Student: The target is an Lrp/AsnC family transcriptional regulator from a Desulfurococcaceae archaeon.

Target sequence: MSEDVEIDKLDIKILAKLLEDSRTPFRQLARNLNVSESTIYLRVKKLKNSKILKNYTIDIDLNKLGFLQQVYVEVKVAPQYMKNIIEELRGKPNVLEIYEVSGEYPLLIKVVATNNEELSSVIDEIAMIKGVTEMKVRYVFKTLESKNVSKAFSRLSI

Starting binder: SREREARAAIRRARREYERIERNIERATEEELAELIRDVEELRARYGDDDEELDDLAQEIYDLMFEVDDLARRQ

In silico complex, binder last:
């Protein structure tokens, strides 16, 4: 019972605004949404306490910062080593995301590097992890679209 | 003057915020909610487009989150 959090259209609108600019002041949110600042506070508090609003972060352009190599790697693993492989991957700073997925290559990971030599070194390290049997490396040449999830909020049943 | 009165009143509210912040372990959300009401009264009295006052209100709400976080760890 206490685990269930009710989310309404106002909550969704607050999230959409914060996804566009998380520094939007509560007074501006309140005016835009025609509610009081204290209402905004209580809704954000609810969203934070329920872990729907996890963190405030920033979005950066990795390419402009110097991470010129971005790849996705499909990793085929011997099943008895899966847990250890995931733990080793978690410890690698160049491995940004780890997904367990369906199919023959049950791990999908995102790897970044500043140059080809660094990327090659990281790929070699992953290949040497016990239980890794095959890898497929997919180079990201361009990011053609990157939306925040608010674009899909209309699909929620609220 | 009215402007000087507004600046003095806002400075007093900011000093109260700072006092609460310095003693955050003893602070309560109720105390900060009272300070938000003081800010709302200042908006009513001196105008609702004061940037200094808007900044203070936001800082107070941010501190309310910190106080709530500390209380929930108990």
């Amino acid at each position: 019972m206490s685990e269930d959090v009710e989310i309404d259209k106002l909550d969704i609108k607050i999230l959409a605004k914060l996804l566009e600019d998380s520094r939007t002041p509560f007074r501006q949110l309140a005016r835009n949404l025609n509610v009081s600042e204290s209402t905004i506070y209580l809704r954000v508090k609810k969203l934070k306490n329920s872990k729907i609003l996890k963190n405030y972060t920033i979005d950066i352009d990795l390419n402009k910062l110097g991470f010129l190599q971005q790849v996705y790697v499909e990793v085929k693993v011997a099943p008895q080593y899966m847990k250890n492989i995931i733990e080793e991957l978690r410890g690698k700073p160049n491995v940004l995301e780890i997904y367990e997925v369906s199919g023959e290559y049950p791990l999908l990971i995102k790897v970044v590097a500043t140059n080809n030599e660094e990327l090659s070194s990281v790929i070699d390290e992953i290949a040497m992890i016990k239980g890794v049997t095959e890898m497929k490396v997919r180079y990201v040449f361009k990011t053609l679209e990157s939306k925040n999830v608010s674009k899909a909020f209309s699909r929620l049943s609220i | 003057s009215r402007e000087r009165e507004a600046r003095a009143a806002i400075r007093r509210a900011r000093r109260e915020y700072e006092r609460i912040e310095r003693n955050i372990e003893r602070a309560t959300e109720e105390e900060l909610a009272e300070l938000i009401r003081d800010v709302e009264e200042l908006r009513a009295r001196y105008g609702d487009d004061d940037e200094e006052l808007d900044d203070l209100a936001q800082e107070i709400y941010d501190l309310m989150f910190e106080v709530d976080d500390l209380a929930r760890r108990q």

Tutor: All structures and binding changes here are computed predictions, not measurements.

Student: What happens with Arg43Leu and Asp68Ile together? The binder's Arg43, in helix 2, lies against target Arg27 and forms a salt bridge with target Glu37. Its Asp68, in helix 3, pairs with target Lys45.

Tutor: The mutant is predicted to weaken binding greatly, and it cannot be placed reliably on the target. Losing the salt bridges may be why, but this pair cannot apportion the blame.

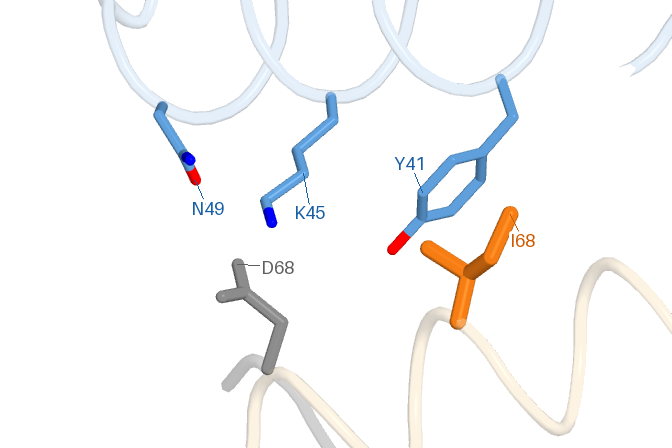
Asp68Ile overlaid on the earlier pose near target Tyr41, Lys45 and Asn49, with the old side chain gray, the new one orange and target residues blue. Each close-up shows one of several predicted models, with close polar atoms joined by dashes; the text follows the consensus of the predictions, so the two can differ.

Student: And Asp54Asn? That helix 3 aspartate rests against target Arg27 and makes a salt bridge with it.

Tutor: Predicted binding is essentially unchanged. Asparagine keeps the contact without the charge pairing, so this bridge seems dispensable. We keep the starting design.

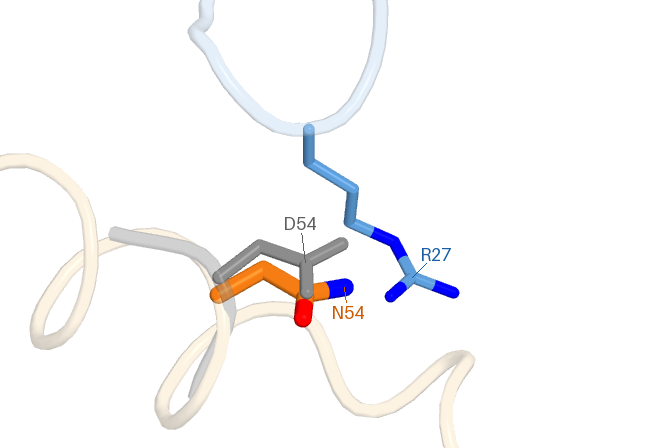
Asp54Asn beside target Arg27.

Student: What about Arg43Trp, replacing the arginine that meets target Arg27 and Glu37?

Tutor: It is predicted to diminish binding sharply, with no dependable pose. Tryptophan offers plenty of surface, but no positive charge to answer Glu37.

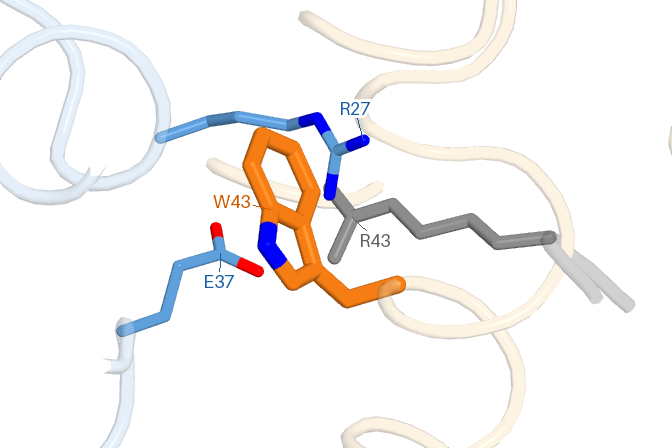
Arg43Trp overlaid on the earlier pose, with target Arg27 and Glu37.

Student: And Arg43Leu alone, facing those same target residues?

Tutor: This too is predicted to weaken binding greatly, leaving the placement uncertain. Since both a large and a smaller hydrophobic residue fare badly, the bridge to Glu37 probably outweighs any repulsion from Arg27. This edit alone could account for the first mutant's result.

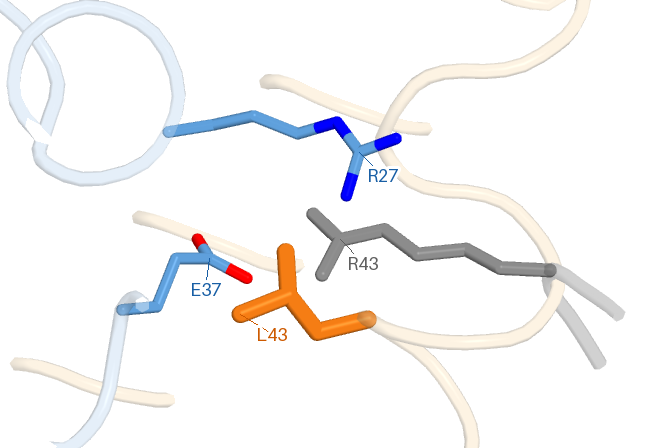
Arg43Leu overlaid on the earlier pose, with target Arg27 and Glu37.

Student: How about Tyr61Trp with Asp69Glu, both in helix 3? Tyr61 sits against target Phe26, Glu37, Ser38 and Tyr41 and hydrogen-bonds to the Ser38 backbone. Asp69 has no lasting target contact.

Tutor: Predicted binding stays about level, so neither edit is kept. Trp61 covers the same residues and hydrogen-bonds to Glu37 instead, suggesting room for a larger ring. Glu69 makes no regular contact, and binder Arg72 loses touch with target Asn49.

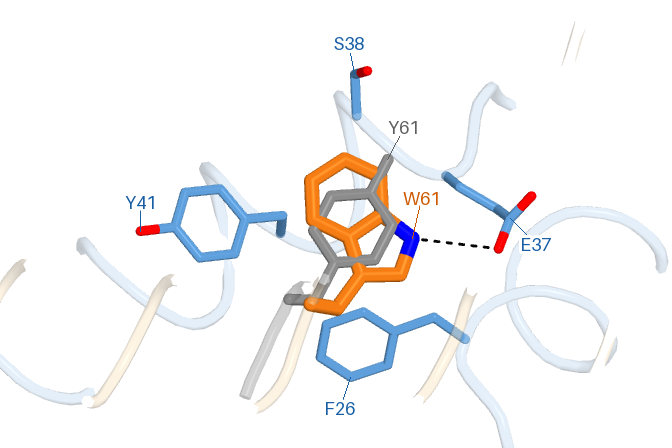
Tyr61Trp among target Phe26, Glu37, Ser38 and Tyr41.

Student: What does Glu29Leu do? This helix 2 glutamate hydrogen-bonds to target Tyr41 and pairs with target Lys45.

Tutor: Little change in binding is predicted. Leucine only grazes those residues, so the polar contacts appear to contribute little. Glu29 stays.

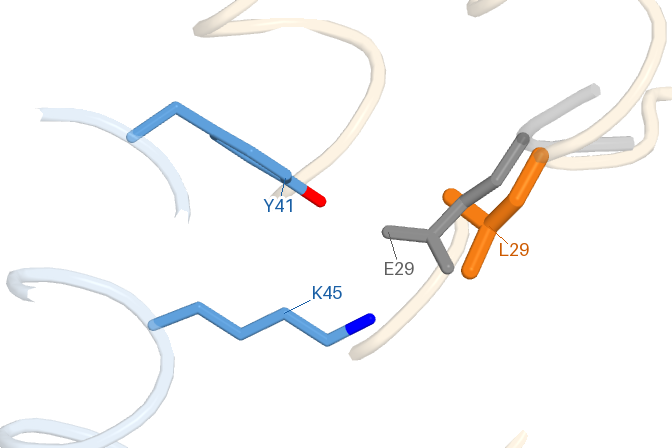
Glu29Leu near target Tyr41 and Lys45.

Student: And Gln58Trp? The helix 3 glutamine lies against target Phe26 and hydrogen-bonds to its backbone.

Tutor: The edit is predicted to diminish binding, and the pose becomes unreliable. A backbone hydrogen bond needs precise geometry, which a bulky ring probably cannot reproduce here.

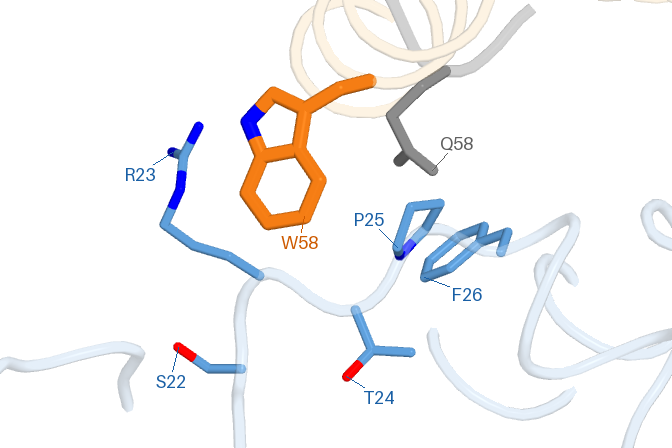
Gln58Trp beside the target stretch from Ser22 to Phe26.

Student: What about Phe65Pro? That helix 3 ring touches target Phe26, Tyr41, Val44, Lys45 and Lys48.

Tutor: Proline is predicted to weaken binding severely, and no trustworthy pose emerges. It removes much of the hydrophobic side chain and lacks the backbone NH that a helix uses, so lost packing and a distorted helix are both plausible causes.

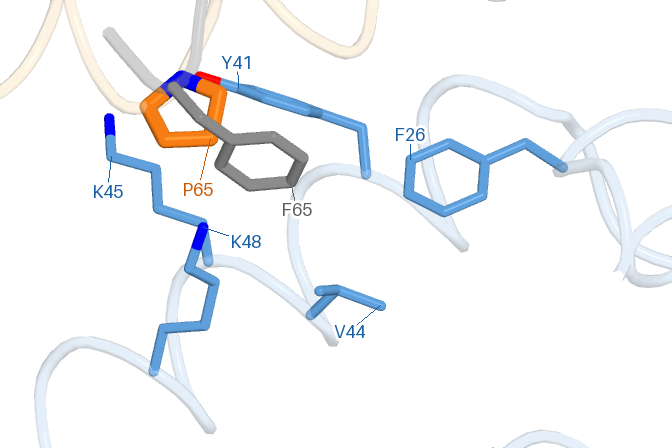
Phe65Pro overlaid on the earlier pose, with target Phe26, Tyr41, Val44, Lys45 and Lys48.

Student: Suppose we combine Tyr61Met and Asp68Ser. Tyr61 covers target Phe26, Glu37, Ser38 and Tyr41, while Asp68 pairs with target Lys45.

Tutor: Together they are predicted to diminish binding greatly, with no settled placement. Methionine lacks the ring and its hydrogen-bond donor, and serine lacks the charge. Either loss could matter.

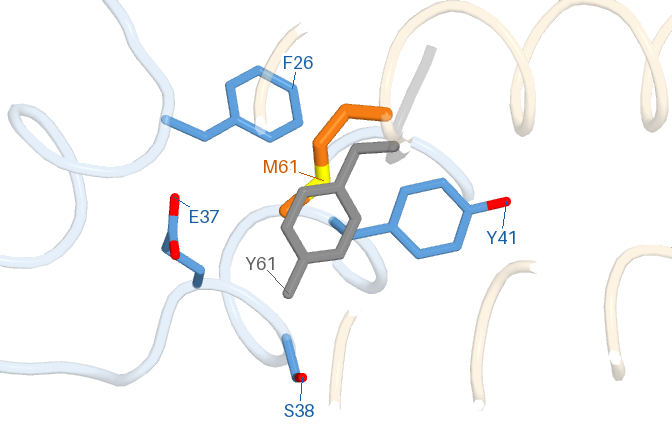
Tyr61Met with target Phe26, Glu37, Ser38 and Tyr41.

Student: And Ala57Leu with Gln58Asn? Ala57, in helix 3, just brushes target Glu37, and Gln58 bonds to the target's Phe26 backbone.

Tutor: This pair is predicted to weaken binding sharply, and its pose is doubtful. Asparagine may be too short to reach the backbone, or leucine may crowd Glu37. The starting binder remains the working design.

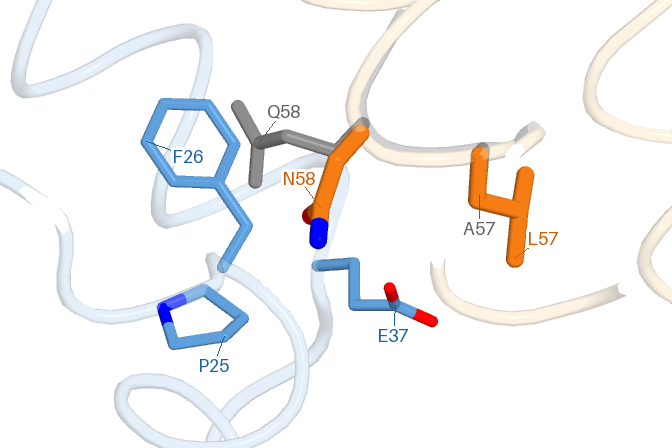
Ala57Leu and Gln58Asn near target Pro25, Phe26 and Glu37.

Student: What of Tyr61Trp with Phe65Leu? Both original rings touch target Phe26 and Tyr41, with Tyr61 extending toward Glu37 and Ser38, and Phe65 toward Val44, Lys45 and Lys48.

Tutor: The combination is predicted to boost binding and becomes the working design. Trp61 keeps the tyrosine's neighbors and hydrogen-bonds to Glu37. Leu65 keeps the phenylalanine's except Lys48, and binder Gln58 now also touches target Pro25. A smaller residue at 65 may let the larger ring one turn away settle better. Tryptophan brought no gain alongside Asp69Glu, but without Phe65Leu alone we cannot assign the credit.

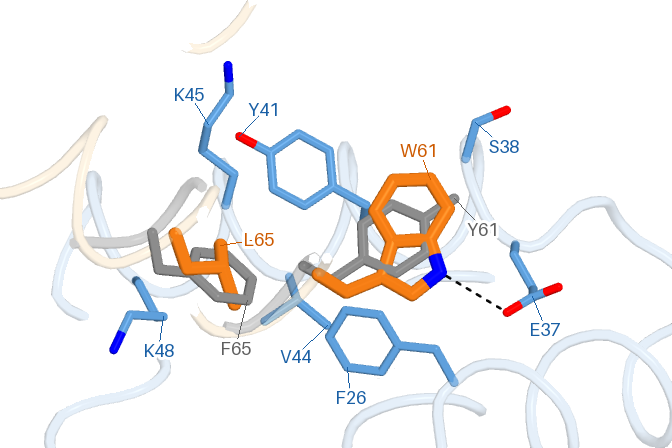
Tyr61Trp and Phe65Leu against target Phe26, Glu37, Ser38, Tyr41, Val44, Lys45 and Lys48.

Student: From there, what about Gln58Glu and Met64Gln? Gln58 meets target Pro25 and Phe26, and Met64, also in helix 3, leans on target Tyr41.

Tutor: They are predicted to diminish binding heavily, leaving no credible pose. Glutamate keeps glutamine's length but loses its hydrogen-bond donor, while glutamine at 64 is a more polar partner for the tyrosine ring. Either could be responsible.

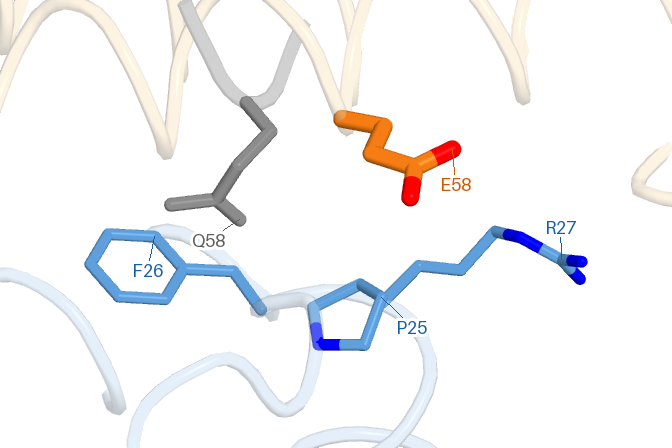
Gln58Glu near target Pro25, Phe26 and Arg27.

Student: And Glu34Ala with Asp54Asn? Glu34, in helix 2, has no persistent target contact, and Asp54 pairs with target Arg27.

Tutor: Predicted binding hardly moves, so the working design stands. Ala34 makes no regular contact. Asn54 still touches Arg27 without the salt bridge, while binder Arg43 stops resting against Arg27. Again the charge at 54 looks optional.

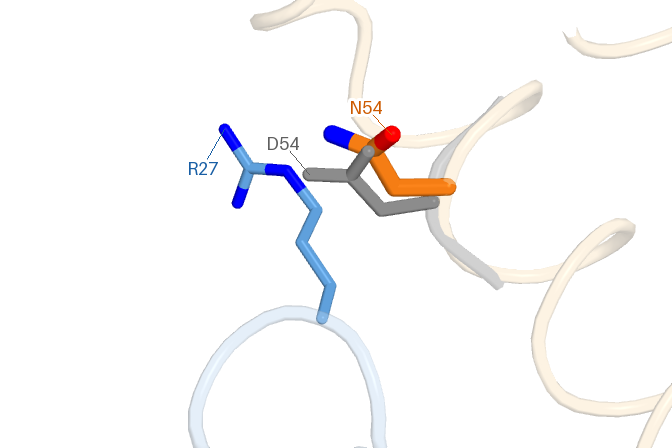
Asp54Asn next to target Arg27.

Student: What about Asp69Glu alone, where the aspartate has no consistent partner on the target?

Tutor: It is predicted to weaken binding greatly, and the pose turns uncertain. The contacts don't explain this. The same edit was tolerated alongside Trp61 when position 65 was phenylalanine, so its effect may depend on the surrounding sequence.

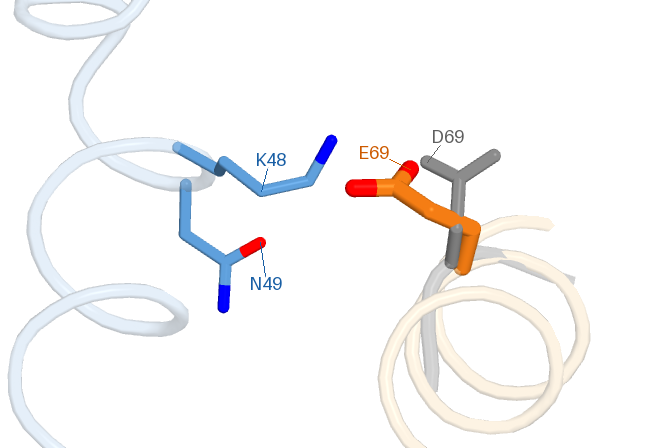
Asp69Glu overlaid on the earlier pose, near target Lys48 and Asn49.

Student: And Ala13Leu? That alanine is in helix 1, without regular target contact.

Tutor: This edit is predicted to strengthen binding, and it joins Trp61 and Leu65 in the working design. Leucine makes no lasting target contact either, so the interface offers no explanation. It might steady the binder's own fold, but that is a guess.

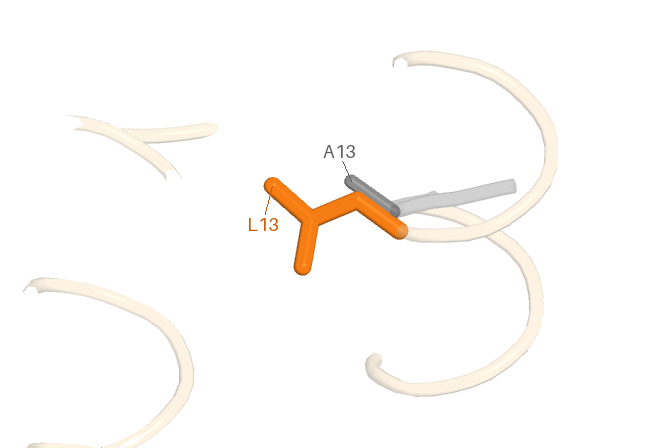
Ala13Leu, with no target residue close enough to be drawn.

Student: What does Glu40Gln do? This helix 2 glutamate sits close to target Glu37, another negative charge.

Tutor: Glutamine is predicted to boost binding, and we carry it forward. It hydrogen-bonds to Glu37, so a likely repulsion has become an attraction with almost no change in size.

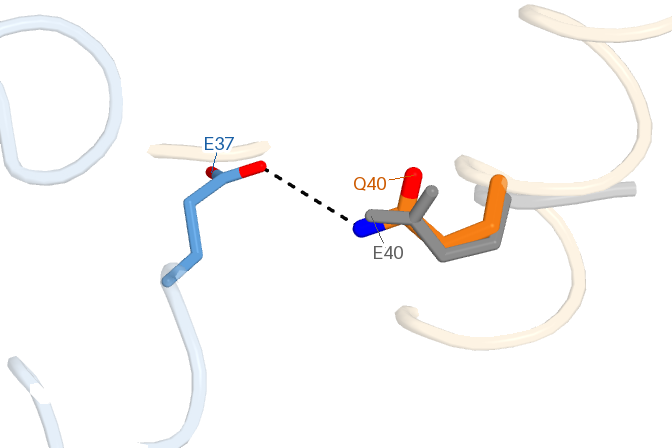
Glu40Gln beside target Glu37.

Student: Which design comes out best overall?

Tutor: The one with Ala13Leu, Glu40Gln, Tyr61Trp and Phe65Leu. It is predicted to bind far more strongly than the start, with a confidently modelled interface.

Final binder: SREREARAAIRRLRREYERIERNIERATEEELAELIRDVQELRARYGDDDEELDDLAQEIWDLMLEVDDLARRQ

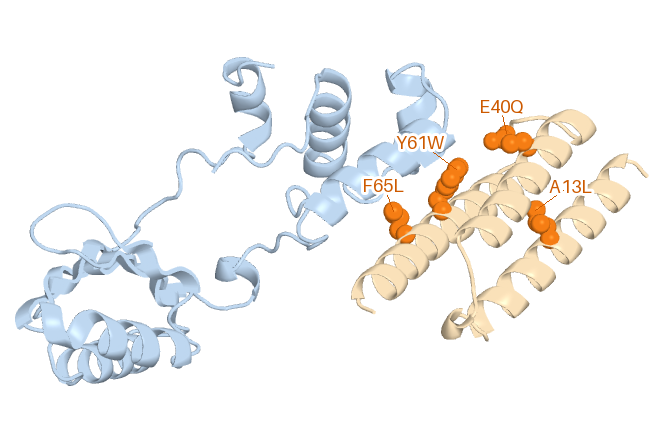
The final complex, with the target pale blue, the binder pale orange and the side chains that differ from the start as orange spheres.

Student: So what does this target want from a binder?

Tutor: The predictions favor a helix laid across target Phe26 and Tyr41, with a large aromatic hydrogen-bond donor at binder position 61 and a hydrophobic residue at 65. Tryptophan with leucine is the best pair tried. Met64 adds contact with Tyr41, and Gln58 reaches the Phe26 backbone. Every mutant replacing Gln58 fares worse, though only tryptophan is tried alone.

Near target Glu37, they favor a positive Arg43 and a neutral, polar Gln40. In the final model, binder Asp48 pairs with target Arg27, and binder Asp68 and Arg72 hydrogen-bond to target Asn49, but their separate contributions are untested. The salt bridges from binder positions 29 and 54 seem expendable.

The predictions argue against hydrophobic residues at 43, a negative charge at 40, a bulky ring at 58 and proline at 65. Positions without target contacts deserve care too: leucine is favored at 13, and aspartate over glutamate at 69 once Trp61 and Leu65 are in place.